User: The target is the chi subunit of DNA polymerase III from Pseudomonadota.

Target sequence: MSRFDFYHLQRSTLEDALPRLLARVRKGDQRAVVMAGSPERVDGLNSLLWTFDAGSWLPHGTARDGDGADQPVWLTIDEENPNGAEVLVLTDGVWPSDPARFARILLLFDGGDDSAVARARGHWKAMRENGHELHYWQQDERGGWEEKARAAADPGPSKS

Starting minibinder: SLLEAEREKEEAEELRREVEEELDKLEDELDINDAFHLMVKAQRAAEKLGAGEPIIRLAASIAASGDRISREEARELFAEFFEEIDELIEEAQ

Predicted structure:
């Protein structure tokens, strides 16, 4: 059983939201895997994490860099967890075969893409039916995240 | 512990040396992605010394150089980083 946070990107881009969310994960002393849709996206996010202007610094690495076990944030296109992360961040519409291997999943999806929104709704329904804890976030006019829906964890009679 | 701190220092020295060796092998220019790749070892050296500030300055300088960095400019930027790391290694007794 895991916690899923669905971030509906409307007023900000992935490039605006991702570093802030990762900074919160790291402030909580947790590790993250960021799963992206292409090697080109990994390169772009890698450059972003070296250069974004936040109050904190996000040590990170990619498969090109190696030493996955030493990386607090791991950027990849593969379904893997070389750094022992508790948090999985999903971008670009990717969905791994078993996201619930992670304790917490952050799904960032493009609110301007109807297909992305439809897929996110499908994932919400499936994860709710599996009894996971769910939180749904949208941005207010000032760019802050506002929780618009939630579902409490429901362990139910069985997952088998 | 004092033994753990001594190991971290030795690992930082080795990582710092490896970065310098890779940089010295370059022929002409680095693209920015190659520079960021070299910086991962530099980042690890800084982390083992408990100091992120040198790597933050290096990353900002590399990003300001654009998509490509001449070998001479890269050597100057990394040399500043190496000096900061070497001072930290000497202070970590």
């Amino acid at each position: 059983m895991s916690r899923f946070d669905f971030y509906h990107l409307q007023r900000s881009t992935l490039e605006d939201a991702l570093p802030r969310l990762l900074a919160r994960v790291r402030k909580g002393d947790q590790r993250a895997v960021v799963m992206a849709g292409s090697p080109e996206r990994v390169d772009g996010l890698n450059s972003l994490l070296w250069t974004f202007d936040a109050g904190s610094w996000l040590p990170h690495g990619t498969a090109r860099d190696g030493d996955g076990a030493d990386q607090p944030v791991w950027l990849t296109i593969d379904e893997e967890n070389p750094n022992g992360a508790e948090v999985l961040v999903l971008t670009d519409g990717v969905w791994p075969s078993d996201p619930a291997r992670f304790a917490r999943i952050l799904l960032l999806f493009d609110g301007g893409d109807d297909s992305a929104v439809a897929r996110a709704r499908g994932h919400w329904k499936a994860m709710r039916e599996n009894g996971h804890e769910l939180h749904y976030w949208q941005q207010d006019e000032r760019g802050g995240w506002e929780e618009k829906a939630r579902a409490a964890a429901d362990p139910g009679p069985s997952k088998s | 512990s004092l033994l753990e701190a001594e190991r971290e220092k030795e690992e930082a020295e080795e990582l710092r040396r490896e970065v310098e060796e890779e940089l010295d092998k370059l022929e002409d220019e680095l693209d920015i992605n190659d520079a960021f790749h070299l910086m991962v070892k530099a980042q690890r050296a800084a982390e083992k010394l408990g100091a992120g500030e040198p790597i933050i300055r290096l990353a900002a300088s590399i990003a300001a150089s654009g998509d490509r960095i001449s070998r001479e400019e890269a050597r100057e930027l990394f040399a500043e980083f190496f000096e900061e790391i070497d001072e930290l290694i000497e202070e970590a007794q």

Reply: The structures and binding effects are predicted, not measured, and could be mistaken.

User: Is the I55M variant predicted to bind the target more strongly?

Reply: Yes, it is predicted to bind much more strongly. In the binder's third helix, I55 only grazes the target's W50, whereas M55 lies against both W50 and W57. Methionine is longer and more flexible, which probably lets it reach both rings. The binder also gains a hydrogen bond from Q43 to target Q71, and contacts from A46 to target W57 and I56 to target A54. This becomes the running best.

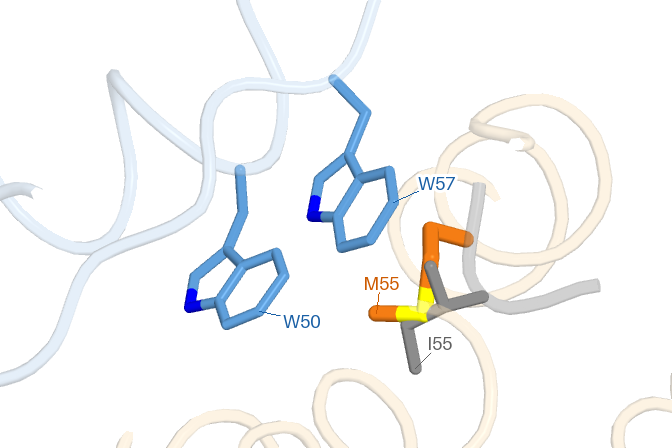
I55M beside target W50 and W57, with the old side chain in gray, the new one in orange and target residues in blue. These views use one predicted model apiece and draw its polar contacts as dashes; some don't hold up in repeat predictions, and the text doesn't count them.

User: Any binding benefit from A51V?

Reply: None. It's predicted to be a large liability. A51, in the binder's loop between the second and third helices, brushes target W57. Valine makes no lasting target contact, and binder I56 loses its contact with target G55. A branched side chain may sit badly in this turn, so alanine stays.

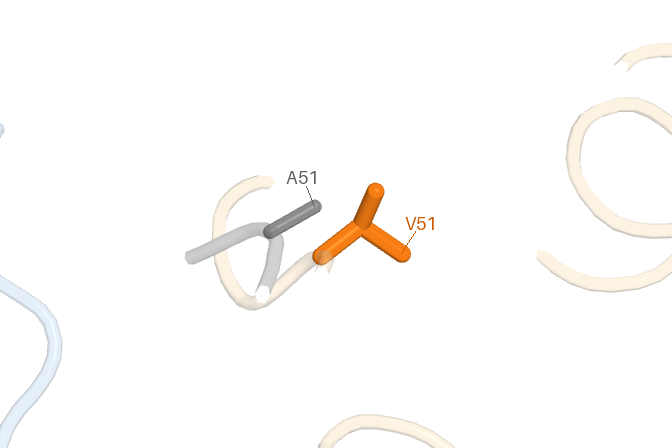
A51V, with no target residue near enough to be drawn.

User: Would the A51K variant hurt the binder's grip on the target?

Reply: Yes, the predicted grip is far weaker. Alanine's light touch on target W57 gives way to a complex that can't be modelled reliably, so lysine's contacts are unknown. With valine also faring poorly, I infer that this loop position prefers a small residue. The running best is unchanged.

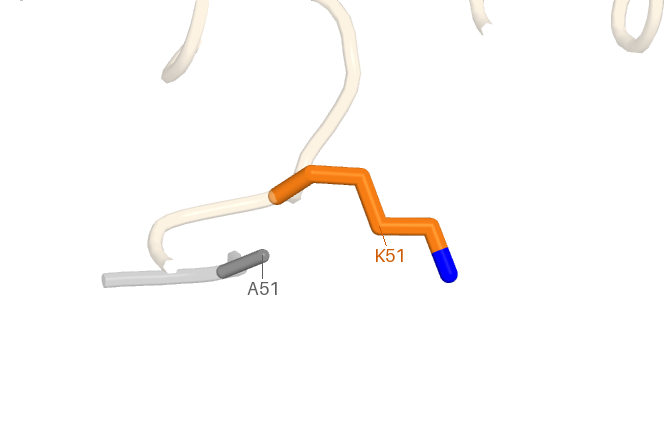
A51K, with no target residue within drawing range.

User: Does the variant with A46L and G52Y retain less affinity for the target than the running best?

Reply: Yes, far less in the prediction. A46, in the binder's second helix, rests against target W57, and G52, at the start of the third, just skims it. The variant has no dependable placement on the target. Two larger side chains may crowd the tryptophan, but the blame can't be divided between them. Neither edit is kept.

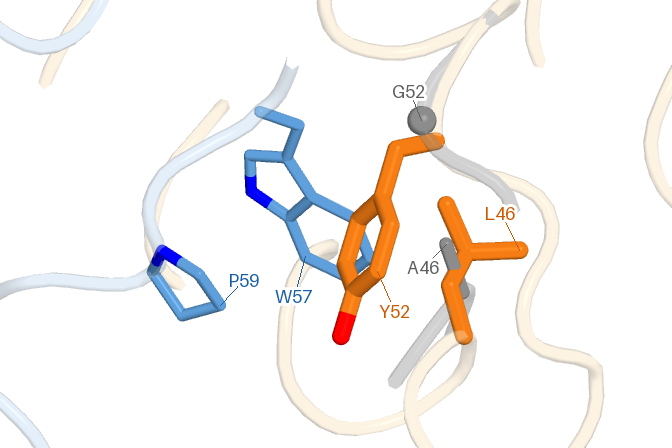
A46L and G52Y laid onto the earlier design's pose, with target W57 and P59.

User: What happens to binding of the target when the binder carries M39I?

Reply: Predicted binding deteriorates. Both methionine and isoleucine meet target W50 from this spot in the second helix, but binder I56 loses its contact with target A54. The contacts explain little here. Perhaps isoleucine, which branches near the backbone, adapts less well to the ring. M39 stays.

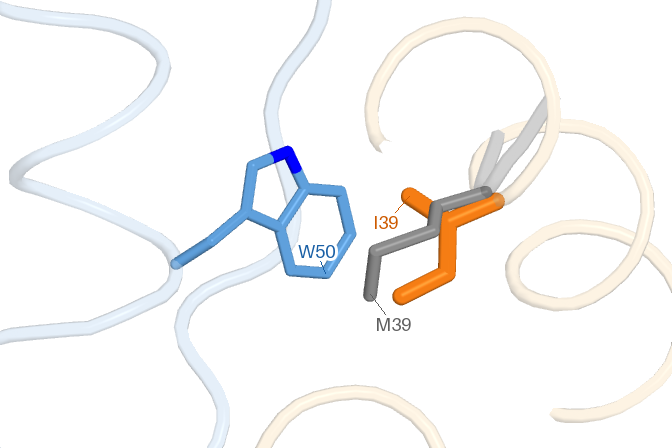
M39I next to target W50.

User: Is Q43I something I'd regret ordering, binding-wise?

Reply: Probably, since predicted binding gets much worse. From the binder's second helix, Q43 nestles among target W50, W57 and P59, and hydrogen-bonds to W57, Q71 and the backbone of H60. With isoleucine, no trustworthy arrangement of the complex emerges. Its side chain can't form hydrogen bonds, so it would likely leave those polar groups without a partner. Glutamine stays.

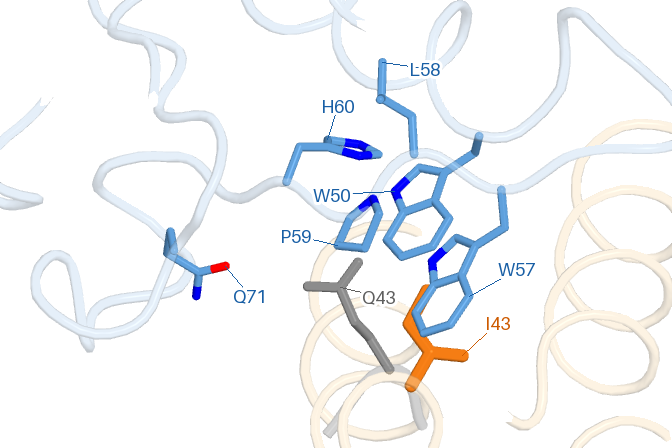
Q43I laid onto the earlier design's pose, among target W50, W57, L58, P59, H60 and Q71.

User: Is the G50Y variant predicted to bind the target more strongly?

Reply: No, it is expected to bind far more weakly. The binder's G50 is a loop residue in faint contact with target W57, and with tyrosine the binder's position becomes uncertain. Glycine allows backbone angles that other residues resist, so the turn may need it, or the ring may simply not fit. The edit is dropped.

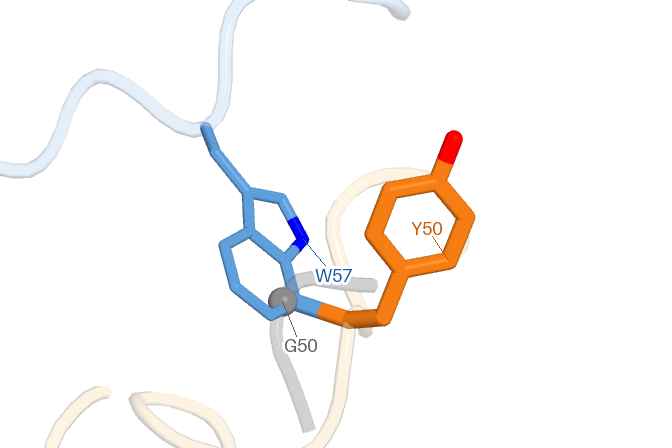
G50Y near target W57.

User: Any binding benefit from H37W?

Reply: None, and the predicted cost is large. H37, early in the binder's second helix, leans on target R64 and D65 and hydrogen-bonds to D65. The tryptophan variant can't be placed with any certainty. Its larger ring may be unable to reproduce histidine's fit and bonding geometry, so H37 remains.

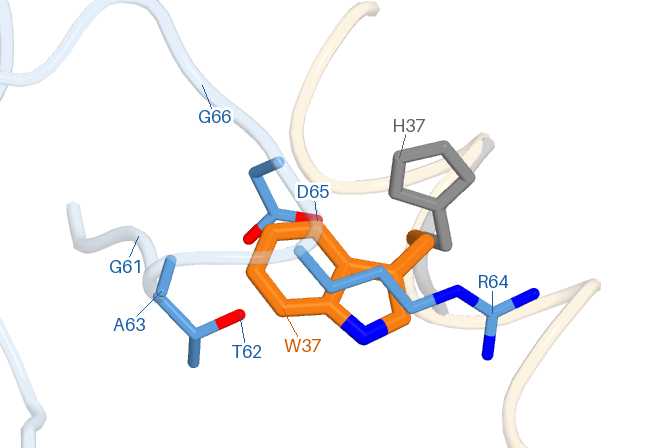
H37W laid onto the earlier design's pose, alongside target G61, T62, A63, R64, D65 and G66.

User: Would the H37T variant hurt the binder's grip on the target?

Reply: Yes, it would greatly weaken predicted binding. Threonine keeps a hydrogen bond to target D65 but loses histidine's close fit against R64 and D65. A new contact between binder E47 and target P59 doesn't compensate. This suggests that the hydrogen bond alone is not enough and the ring's shape matters too. The running best keeps H37.

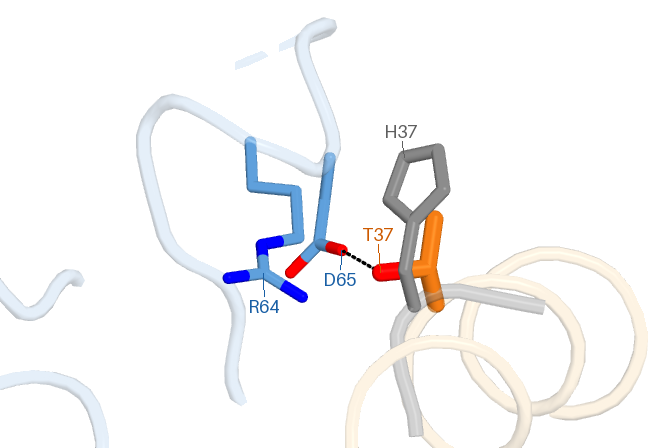
H37T facing target R64 and D65.

User: Does the variant with Q43V and E47M retain less affinity for the target than the running best?

Reply: Yes, its computed affinity is much lower. In the binder's second helix, Q43 supplies hydrogen bonds to target W57, H60 and Q71, while E47 lies against W57. The variant yields no reliable model of the complex. Valine, like isoleucine, can't make glutamine's bonds, which makes Q43V a plausible cause, but neither edit is seen alone. Both are set aside.

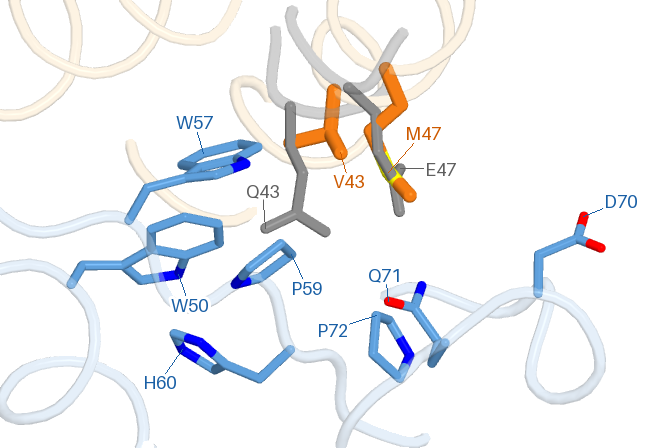
Q43V and E47M, with target W50, W57, P59, H60, D70, Q71 and P72.

User: What happens to binding of the target when the binder carries E8L and E47F?

Reply: Binding is predicted to improve. Where E47 touches only target W57, F47 spreads across W57, P59 and P72, although binder I56 lets go of target A54. Aromatic rings pair well with tryptophan and proline, which may explain the gain. Position 8, in the binder's first helix, has no consistent target contact before or after, yet a contribution from E8L can't be excluded. Both edits enter the running best.

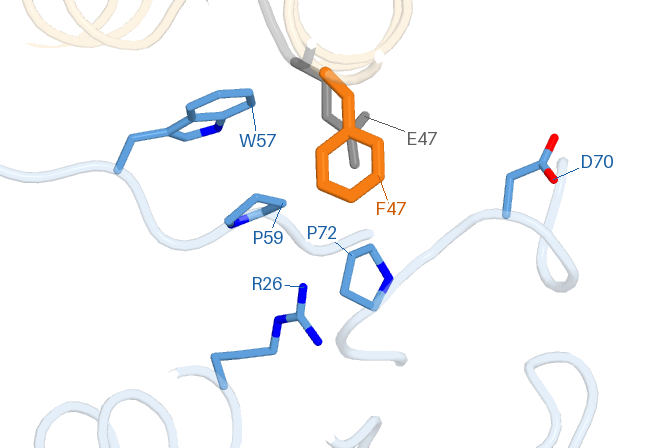
E47F, with target R26, W57, P59, D70 and P72.

User: Is A59I something I'd regret ordering, binding-wise?

Reply: Probably not, as it improves predicted binding. A59, in the binder's third helix, scarcely reaches target W50, while I59 presses against both W50 and W57. Binder I56 gives up its own contact with W57. The larger nonpolar side chain seems to fill space that alanine leaves empty, one helical turn from binder M55. This is the new running best.

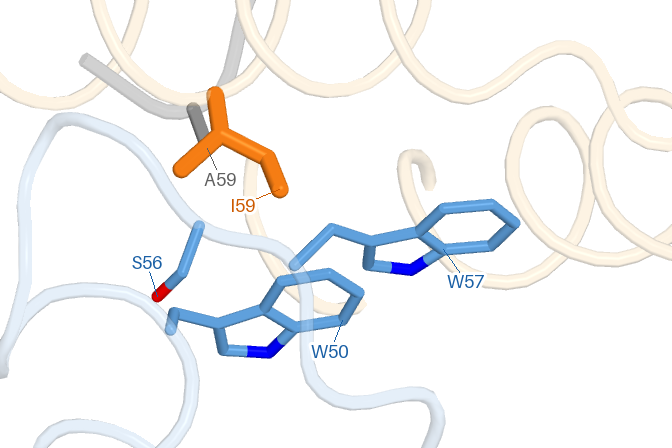
A59I beside target W50, S56 and W57.

User: Is the V40G variant predicted to bind the target more strongly?

Reply: No, predicted binding is comparable. V40, in the binder's second helix, sits against target D65, whereas G40 makes a backbone hydrogen bond to target Q71. Binder F36 gains a backbone hydrogen bond to target W50, and binder H37 now touches and hydrogen-bonds to target T62. In exchange, H37 fits less closely against target D65, as does binder Q43 against target W57. The gains and losses may cancel, and the running best keeps V40.

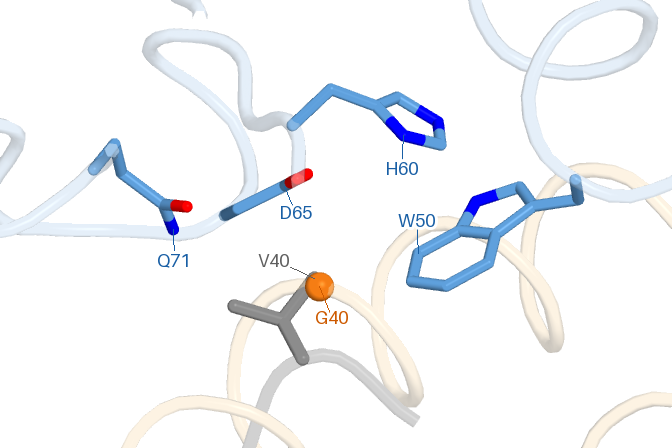
V40G, with target W50, H60, D65 and Q71.

User: Any binding benefit from K41R?

Reply: No benefit and no harm are predicted. Although it is in the binder's second helix, position 41 makes no stable target contact as either lysine or arginine. The charge is also the same, so little change is understandable. K41 stays.

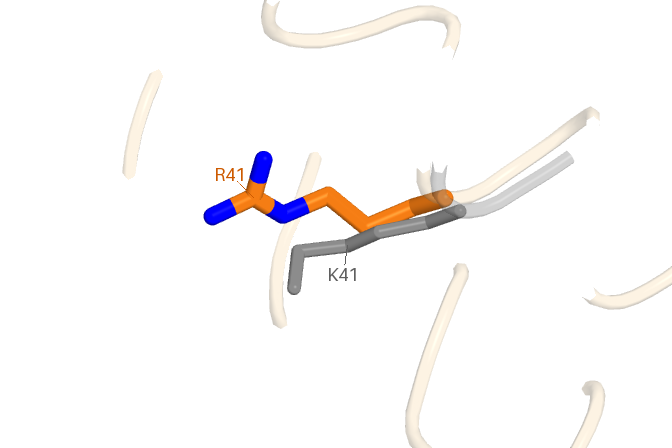
K41R, with no target residue close enough to be shown.

User: Would the H37R variant hurt the binder's grip on the target?

Reply: Yes, it is expected to weaken binding. Histidine's fit against target R64 and D65 and its hydrogen bond to D65 disappear, and arginine finds no steady partner. The salt bridge from binder D34 to target R64 goes too. Arginine could in principle pair with D65, but repulsion from R64 may prevent that. The edit is not kept.

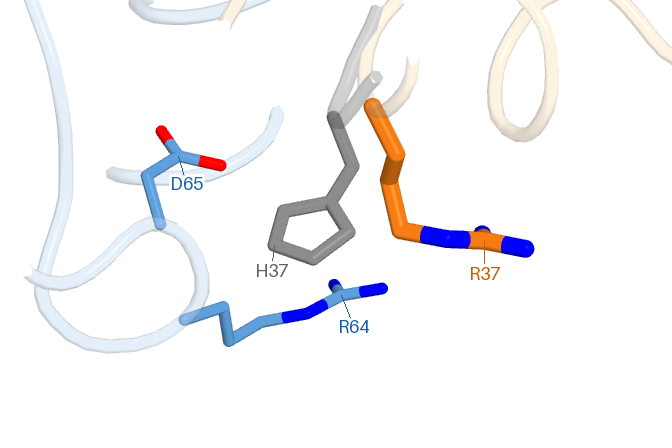
H37R near target R64 and D65.

User: Which design is best overall, and what does this target want from a binder?

Reply: The best carries E8L, E47F, I55M and A59I. Its interface is modelled with confidence, and it is predicted to bind far better than the starting design.

Final sequence: SLLEAERLKEEAEELRREVEEELDKLEDELDINDAFHLMVKAQRAAFKLGAGEPMIRLIASIAASGDRISREEARELFAEFFEEIDELIEEAQ

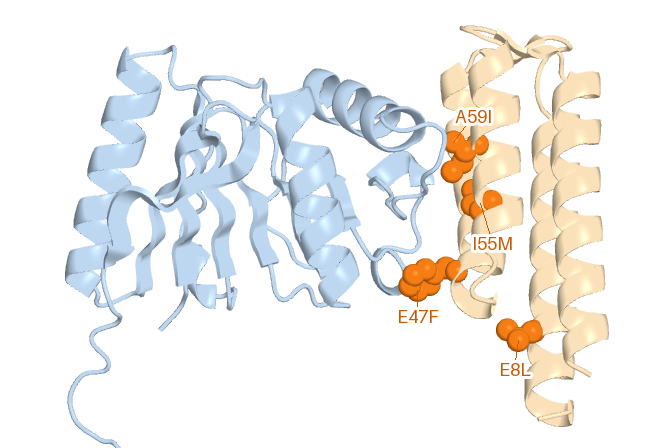
The whole final complex, with the target in pale blue, the binder in pale orange and side chains that differ from the start as orange spheres.

The predictions favor nonpolar cover for the target's W50 and W57. Binder M55 and I59 reach both rings, and each is an improvement on its own. Binder F36 and M39 add to the cover of W50, with methionine preferred over isoleucine at 39. An aromatic at binder position 47 extends the patch from target W57 to P59 and P72, though its predicted benefit is seen only together with E8L.

They also favor keeping the polar anchors. Binder Q43 hydrogen-bonds to target W57, H60 and Q71, and binder H37 fares better against target R64 and D65 than tryptophan, threonine or arginine. Salt bridges from binder D34 to target R64 and from binder R44 to target D67 and D70 complete the modelled interface, though no edit tests them directly. Binder positions 40 and 41 each tolerate the one replacement tried.

The predictions argue against a nonpolar residue at binder position 43, against replacing H37, and against added bulk at the binder's G50 or A51, or at A46 and G52 together. Extra size seems to pay where a helix presents a side chain to open space beside the target's tryptophans, while the binder's nearby loop is best left small.